Substitutions in an antibody Fv against a Brochothrix WYL domain protein

An arginine in a loop, followed directly by a lysine, is the most distinctive residue of this site on a WYL domain-containing protein from Brochothrix. All structures and outcomes here are computed rather than measured, and real binding may differ.

Target sequence, possibly a single domain of the protein: VDQFNQVDSLVEQKQQHAHFKQLLAAINTEQPVKIEYQRRPNIPSKKALFLPVKLEYSQKNNLFRLRAWRLLRNSRFEVTLNLNRMLTVNPVKPTRKYLELPITARRRQAQMTCILVDKRKALERSMLHFADYNKSTQRLDDTRYQLTIHYYLGDETELLIRLLSFGPFITVTSPTEFVAKIKERVDAQAQLLDNF

Starting Fv: VH: EVKLVESGGGLVAPGGSLKLSCAASGFTFSSYWVSWVRQTPEKRLEWVAYINRSGSYKYYPDTVKGRFTISRDNAKNTLYLQMSSLKSEDTAIYYCIRSGYDTDYWGQGTTLTVSS VL: DVLMTQTPLSLPVSLGDQASISCRSSQTIDGIDDLSEFEWYLQKPGQSPKLLIYRIDNRASGVPDRFSGSGSGTDFTLKISRVEAEDLGVYYCFQESQGSNTFGGGTKLEIK

Predicted starting complex, target first:
């Protein structure tokens, strides 16, 4: 058992160490890289272009992460990647304008707030349903929490749908534009139900 | 106002050396990649060097690699091009360029003539 | 390296005409997964070159909307919908990809 774990650990350490060196060199030289990244074991890996910015160590998760710009043809957005999910890291020769790319409109960030009533394990369910969002929670009383969710504008529709899945246990409170979008969907569904 | 002022051109014999300078003002020099481009008497353009913000990455085409060195002094807001082993083919107007995403700024140029 | 071939070498026009300038590269430039640059420059008499179009089809700051760029792969085009006197000069295409950068040979836009 320990020998199998030790062998796997040594291979993982050697690969992660090589990638760490490559990424540190790329940061120091403003070198873009092509990274083949495995987001989840069951999803095919993808190669994409990145400009490495900073290597960070997560003490909580005991792993190295890369802050980088994901480079698209006419735009960029910031990402954080786990080194242990990188299959390959290959340098790409820089061009003179890639640092000037504007931030992708779909990746501009917004936030919304809602009040969560913790019934039927709604707090636990919200942590699972919103696991892929940056969020914070503030307790209001014994049964209620204020949940603040940070999201990219391109993901807004999916966020709306997930919030609606909680029924009366989540009330969206801000911003006004987001509240209006929720009302529109609820009103549309209510109208359909009234016709039955 | 963005300004780029080249200097240091002149007449040099083949095999000689010369250092060009470009004084930059009106923008944060250390935040931009900067370049040298030359235009021959036949009006052909060639990108002959560029350098990243820190100076850690430099590009040269094969026509000048090994003979030209680009450098920058961010404290003095100055870009340099050190040229050696000059050939008649290096005769050109040399422009200093600040690259941006949707706008480039070109200096007025300084002339190098390589002649015996 | 990537060769950039411009046609025509000289383009005589009357003011108000539409003009079209072609640039062909020896290799594909507009790769989805690669960093690349394709640009058009105008050099008016007595001046340094100025950027007109960046990333194939985006007008640079201050460039009138009568200028448009298009193309993909190896074939690229600059169009001027109504030529004005201030548009006269030499037009250059330019590419940068994978450690190579190259100008075309130029196209002179001049009055008939």
């Amino acid at each position: 058992v320990d020998q199998f774990n030790q062998v796997d650990s040594l291979v993982e350490q050697k690969q992660q160490h090589a990638h760490f060196k490559q990424l540190l060199a790329a940061i120091n030289t403003e070198q873009p890289v092509k990274i083949e990244y495995q987001r989840r074991p069951n999803i095919p890996s993808k190669k994409a272009l990145f400009l490495p910015v900073k290597l960070e160590y997560s003490q909580k998760n005991n792993l190295f992460r890369l802050r980088a710009w994901r480079l698209l043809r006419n735009s960029r957005f910031e990402v954080t990647l786990n080194l242990n999910r990188m299959l390959t890291v290959n340098p790409v020769k820089p061009t003179r304008k890639y640092l000037e790319l504007p931030i992708t409109a779909r990746r501009r960030q917004a936030q919304m707030t809602c009040i969560l009533v913790d019934k039927r394990k709604a707090l636990e369910r919200s942590m699972l349903h919103f696991a892929d969002y940056n969020k914070s929670t503030q307790r209001l009383d014994d049964t209620r929490y204020q949940l603040t969710i940070h999201y990219y504008l391109g993901d807004e529709t999916e966020l709306l749908i997930r919030l609606l899945s909680f029924g009366p246990f989540i009330t969206v409170t801000s911003p006004t534009e987001f509240v209006a979008k929720i009302k529109e969907r609820v009103d549309a569904q209510a109208q359909l139900l009234d016709n039955f | 106002e963005v300004k780029l002022v080249e200097s240091g051109g002149g007449l040099v014999a083949p095999g000689g050396s010369l250092k060009l300078s470009c004084a930059a003002s009106g923008f944060t020099f250390s935040s931009y990649w900067v370049s040298w481009v030359r235009q021959t008497p036949e009006k052909r353009l060639e990108w002959v060097a560029y350098i990243n913000r820190s100076g850690s990455y430099k590009y040269y085409p094969d026509t000048v690699k090994g003979r030209f060195t680009i450098s920058r002094d961010n404290a003095k807001n100055t870009l340099y091009l050190q040229m050696s082993s000059l050939k008649s083919e290096d005769t050109a107007i040399y422009y200093c360029i600040r690259s941006g995403y949707d706008t480039d700024y070109w200096g007025q140029g300084t002339t190098l003539t390589v002649s015996s | 390296d990537v060769l950039m071939t411009q046609t025509p070498l000289s383009l005589p026009v009357s003011l108000g005409d539409q003009a079209s300038i072609s640039c062909r590269s020896s290799q594909t430039i507009d790769g989805i997964d690669d960093l690349s640059e394709f640009e058009w420059y105008l050099q008016k008499p007595g001046q340094s070159p100025k950027l007109l179009i960046y990333r194939i089809d985006n007008r640079a700051s201050g460039v009138p909307d009568r200028f448009s760029g298009s193309g993909s792969g190896t074939d690229f085009t600059l169009k001027i919908s109504r030529v004005e006197a201030e548009d006269l000069g030499v037009y250059y295409c330019f590419q940068e990809s994978q450690g190579s950068n190259t100008f075309g040979g130029g196209t002179k836009l001049e009055i008939k």

H: and L: mark the binder's heavy and light chains, and residues without a prefix belong to the target. Numbering runs sequentially along each chain and follows no antibody scheme. The arginine and lysine are R96 and K97, in a stretch from V92 to P102 that meets both binder chains. Each design is compared with the parent sequence, meaning the best one so far.

Against the target, the L:L35I variant is predicted to perform on par with the parent sequence. The CDR-L1 leucine rests against P32, L49 and Y98. Isoleucine keeps these and reaches V92 and T95, while H:W33 loses touch with T95 and H:R53 with L99. This largely hydrophobic patch seems to accept either branched side chain. Leucine stays.

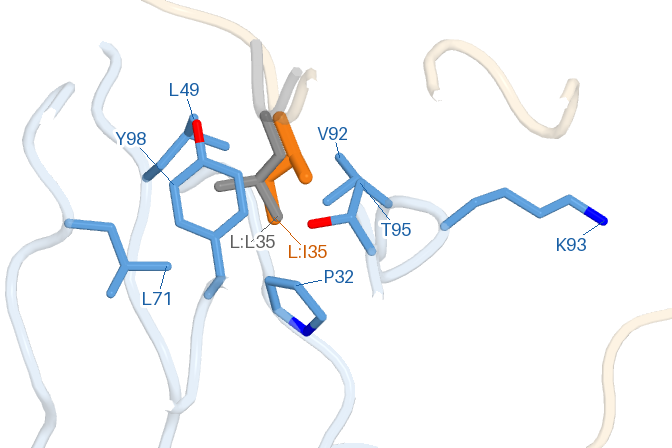
L:L35I near P32, L49 and Y98, with the old side chain in gray, the new one in orange and target residues in blue. The close-ups each come from a single predicted structure, whose polar contacts are dashed; some don't hold up in repeat predictions, and the text doesn't count them.

As far as predicted binding goes, L:E96Y is highly detrimental. The CDR-L3 glutamate lies against T95 and forms a salt bridge with R96. Tyrosine yields no reliable bound structure, so its contacts cannot be read, but losing the negative charge beside the arginine is a plausible cause.

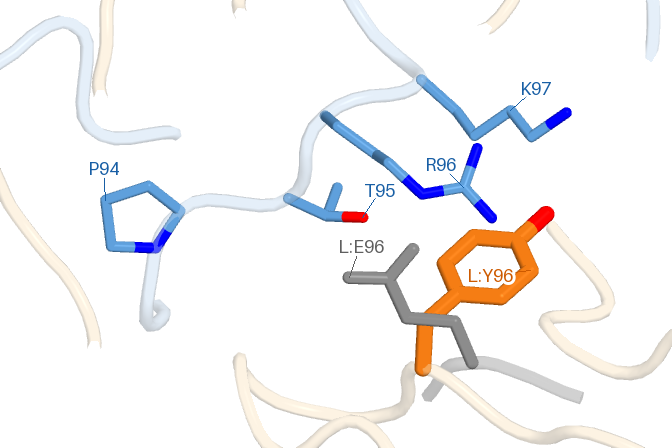
L:E96Y with target residues P94, T95, R96 and K97.

Checked in silico, L:R55N looks like a wash. The CDR-L2 arginine hydrogen bonds with the backbone of R73 and leans on N74 and L101. Asparagine keeps the bonding to R73 and trades the packing for a hydrogen bond to N74. A long, charged side chain appears optional here, though the parent keeps it.

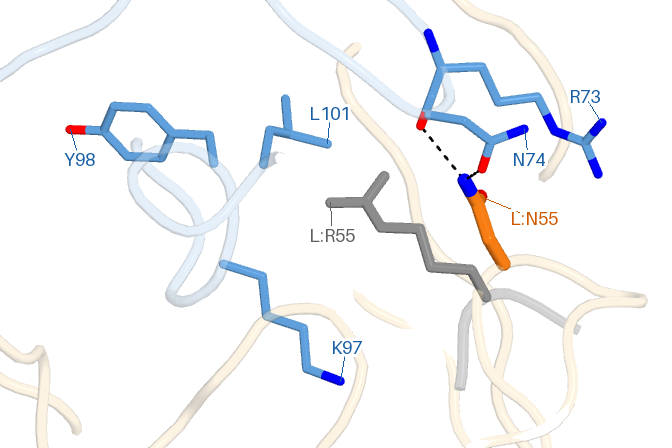
L:R55N near R73, N74 and L101.

Carrying H:W33Y, the modelled complex appears more stable than that of the parent sequence. The CDR-H1 tryptophan covers P94, T95, R96, Y98 and L99, and tyrosine retains all but Y98. Nearby, H:Y50 now packs against R96, H:S99 hydrogen bonds to it and H:Y32 meets E100, although H:N52 loses its hydrogen bond to E30. The smaller ring may let its neighbors settle more closely around the arginine. This design becomes the parent.

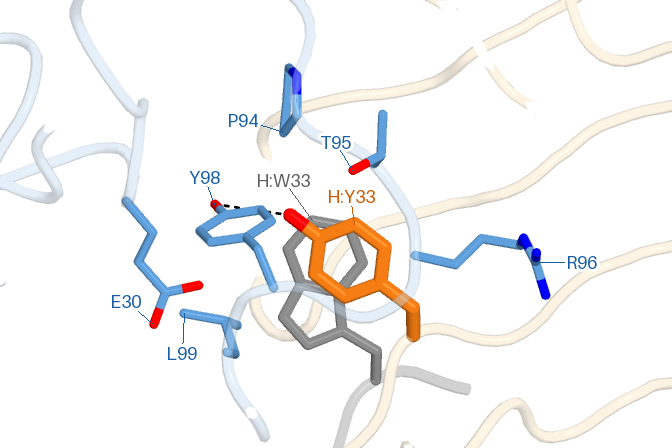
H:W33Y alongside P94, T95, R96, Y98 and L99.

If the binder takes on L:D33Y, its engagement with the target is expected to be preserved. This CDR-L1 residue hydrogen bonds to K34 through its own backbone, which tyrosine does as well as aspartate. The ring adds contact with K47, to no evident advantage, and is not carried forward.

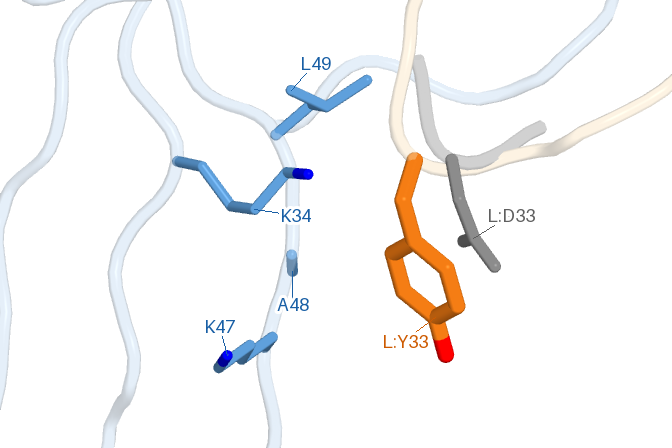
L:D33Y near K34 and K47.

Against the target, the L:E39D variant is predicted to perform worse than the parent sequence. The CDR-L1 glutamate forms salt bridges with both R96 and K97, and so does aspartate. However, H:Y33 comes away from P94 and T95, and H:S56 loses its hydrogen bond to the T29 backbone. Aspartate is one methylene shorter, so keeping the salt bridges may require a shift that costs contacts elsewhere.

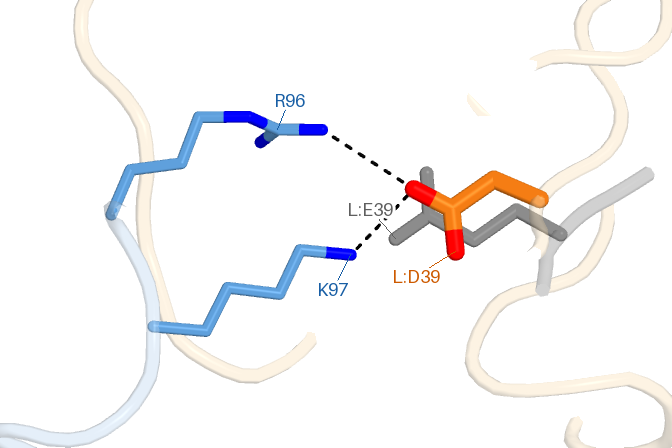
L:E39D beside R96 and K97.

For binding to the target, H:Y57K is computed to be detrimental. The CDR-H2 tyrosine lies on P94, a favorable pairing of an aromatic face with a proline ring. Lysine contacts T29 instead. H:Y59 picks up P94, but H:Y33 loses both that proline and T95, which suggests that the original ring helps seat this part of the loop.

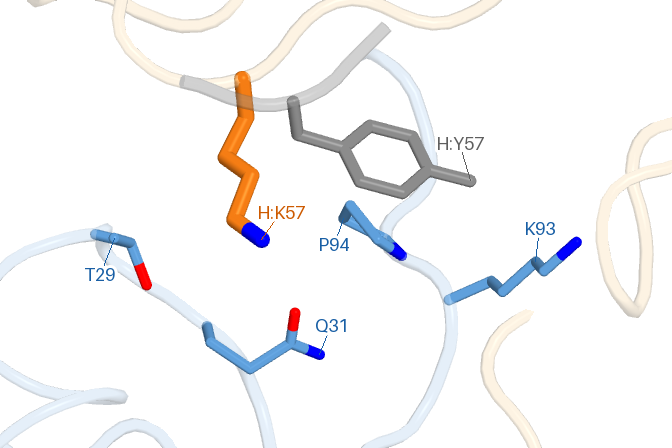
H:Y57K near T29 and P94.

In silico, L:E96F looks like a major downgrade. In the current parent, the glutamate packs against T95 and R96, pairs with the arginine's charge and hydrogen bonds to its backbone. Phenylalanine can supply neither polar interaction, and no dependable binding arrangement emerges for it. Dropping the hydroxyl of the earlier tyrosine evidently solves nothing.

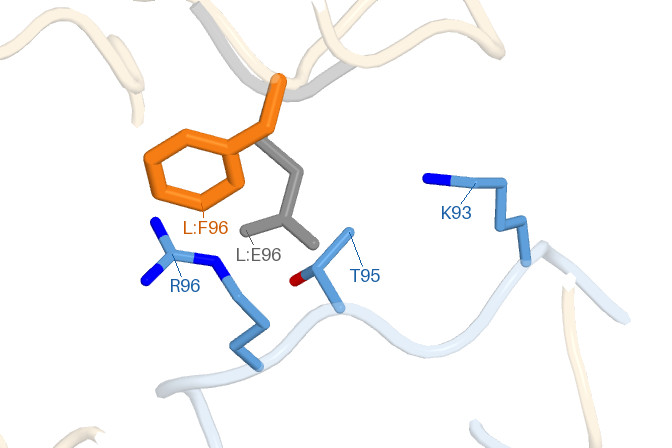
L:E96F laid onto the parent's pose, with K93, T95 and R96.

With L:E96G, the predicted complex appears far less stable than the parent's. Glycine makes a backbone hydrogen bond to K93 but gives up the glutamate's hold on T95 and R96, and H:Y50 also leaves R96. Since removing the side chain is as unfavorable a direction as enlarging it, crowding alone cannot explain this position. The missing carboxylate is the likely common cause.

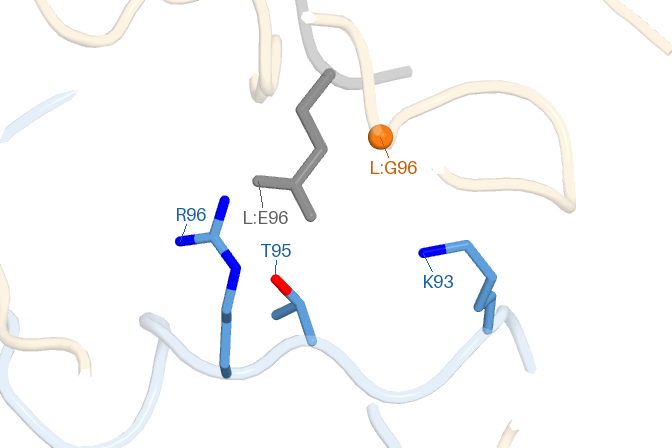
L:E96G with K93, T95 and R96.

If the binder takes on H:D104H, the prediction is that its engagement will be impaired. In the parent, this CDR-H3 aspartate forms salt bridges with R96 and K97. Histidine merely rests against R96, and H:Y50 and L:F94 both lose their packing on that arginine. A mostly neutral ring is probably a poor replacement for an acid facing adjacent positive charges.

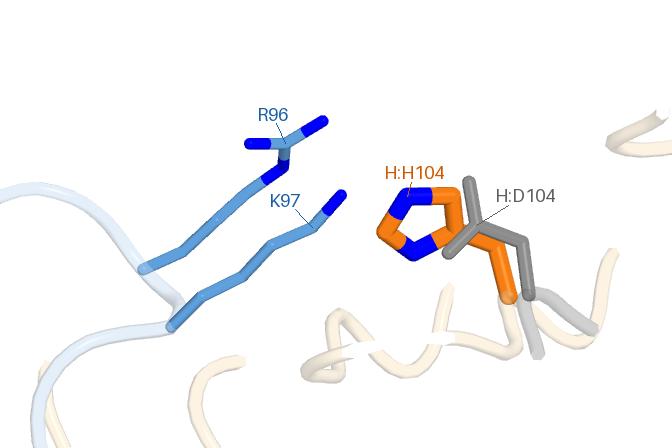
H:D104H beside R96 and K97.

Against the target, the H:Y57T variant is expected to do worse than the parent sequence. Threonine gives up the tyrosine's contact with P94 and only grazes T29. As with lysine, H:Y59 takes over the proline, while H:Y33 slips, this time from T95 and R96. A long, charged replacement and a short, neutral one both fall short, pointing to the lost ring as the cause.

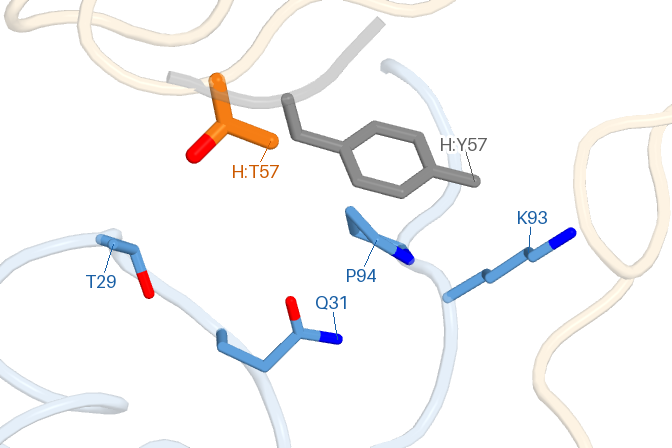
H:Y57T near T29 and P94.

As far as modelled binding goes, H:S99G is detrimental. The CDR-H3 serine hydrogen bonds to R96 and sits against K97, whereas glycine does neither and just brushes E100. A new salt bridge from L:E96 to K93 does not make up the difference. The small hydroxyl seems to help position the arginine, and glycine may also loosen the CDR.

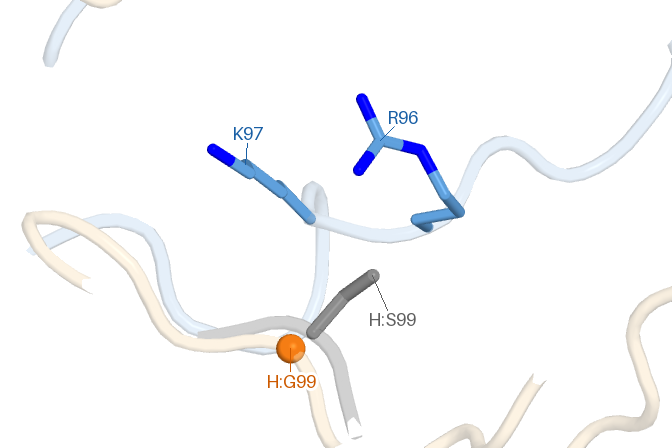
H:S99G beside R96 and K97.

Checked computationally, H:Y101L looks like an upgrade. The CDR-H3 tyrosine hydrogen bonds to the N74 backbone and packs against E100, L101 and P102. Leucine keeps only E100. Elsewhere, L:R55 gains contact with the target's L101 and H:Y50 with K93, but other packing is lost, including H:Y33 on L99. The contacts do not readily explain the gain. This design becomes the parent.

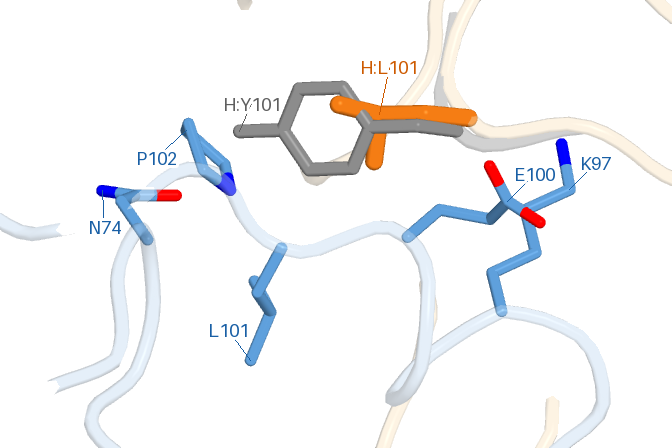
H:Y101L near N74, E100, L101 and P102.

Carrying H:R53I, the computed complex appears less stable than the parent's. The CDR-H2 arginine forms a salt bridge with E30 and packs against L99. Isoleucine loses both interactions and simply touches E30. Setting a hydrocarbon beside a carboxylate in place of its charge partner probably accounts for the decline, so arginine stays.

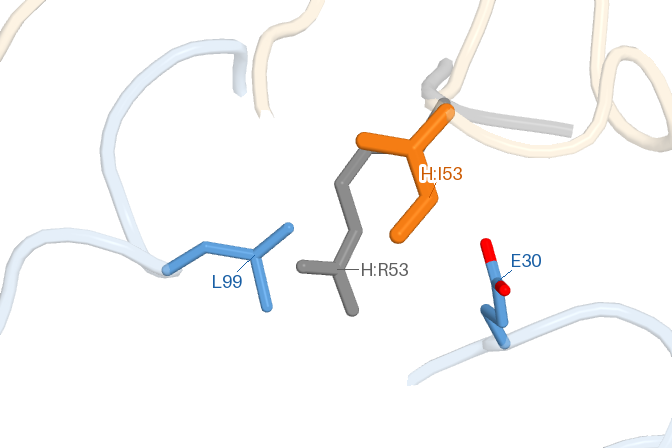
H:R53I near E30 and L99.

The best design overall is H:W33Y/H:Y101L. It is predicted to bind far better than the starting Fv, with moderate confidence in the modelled interface.

Final Fv: VH: EVKLVESGGGLVAPGGSLKLSCAASGFTFSSYYVSWVRQTPEKRLEWVAYINRSGSYKYYPDTVKGRFTISRDNAKNTLYLQMSSLKSEDTAIYYCIRSGLDTDYWGQGTTLTVSS VL: DVLMTQTPLSLPVSLGDQASISCRSSQTIDGIDDLSEFEWYLQKPGQSPKLLIYRIDNRASGVPDRFSGSGSGTDFTLKISRVEAEDLGVYYCFQESQGSNTFGGGTKLEIK

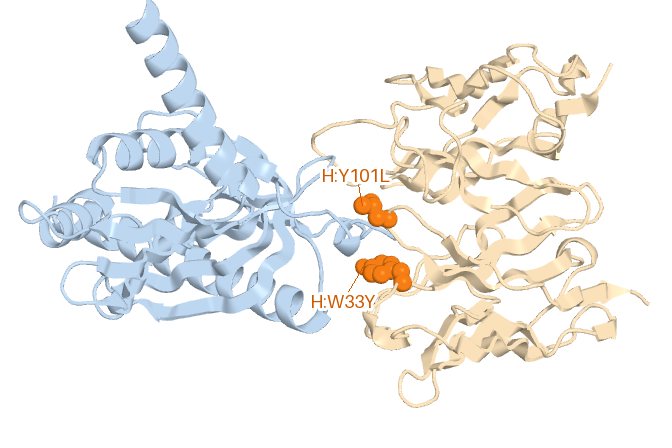
The whole final complex, with the target in pale blue, the binder in pale orange and the side chains that differ from the start as orange spheres.

What the predictions favor most is an acidic surround for R96 and K97: glutamate at L:96 above all, glutamate rather than aspartate at L:39, and aspartate at H:104, supported by the hydroxyl of H:S99. They favor aromatic cover over P94 to R96, with tyrosine at H:57 and tyrosine in preference to tryptophan at H:33. Arginine suits H:53 opposite E30, and leucine does better than tyrosine at H:101 beside E100. There is some latitude at L:33, L:35 and L:55, where the substitutions tried make little predicted difference. The changes to avoid are removing or shortening the acids around R96, reducing H:S99 to glycine, taking the H:57 ring off P94, and leaving E30 without its positive partner.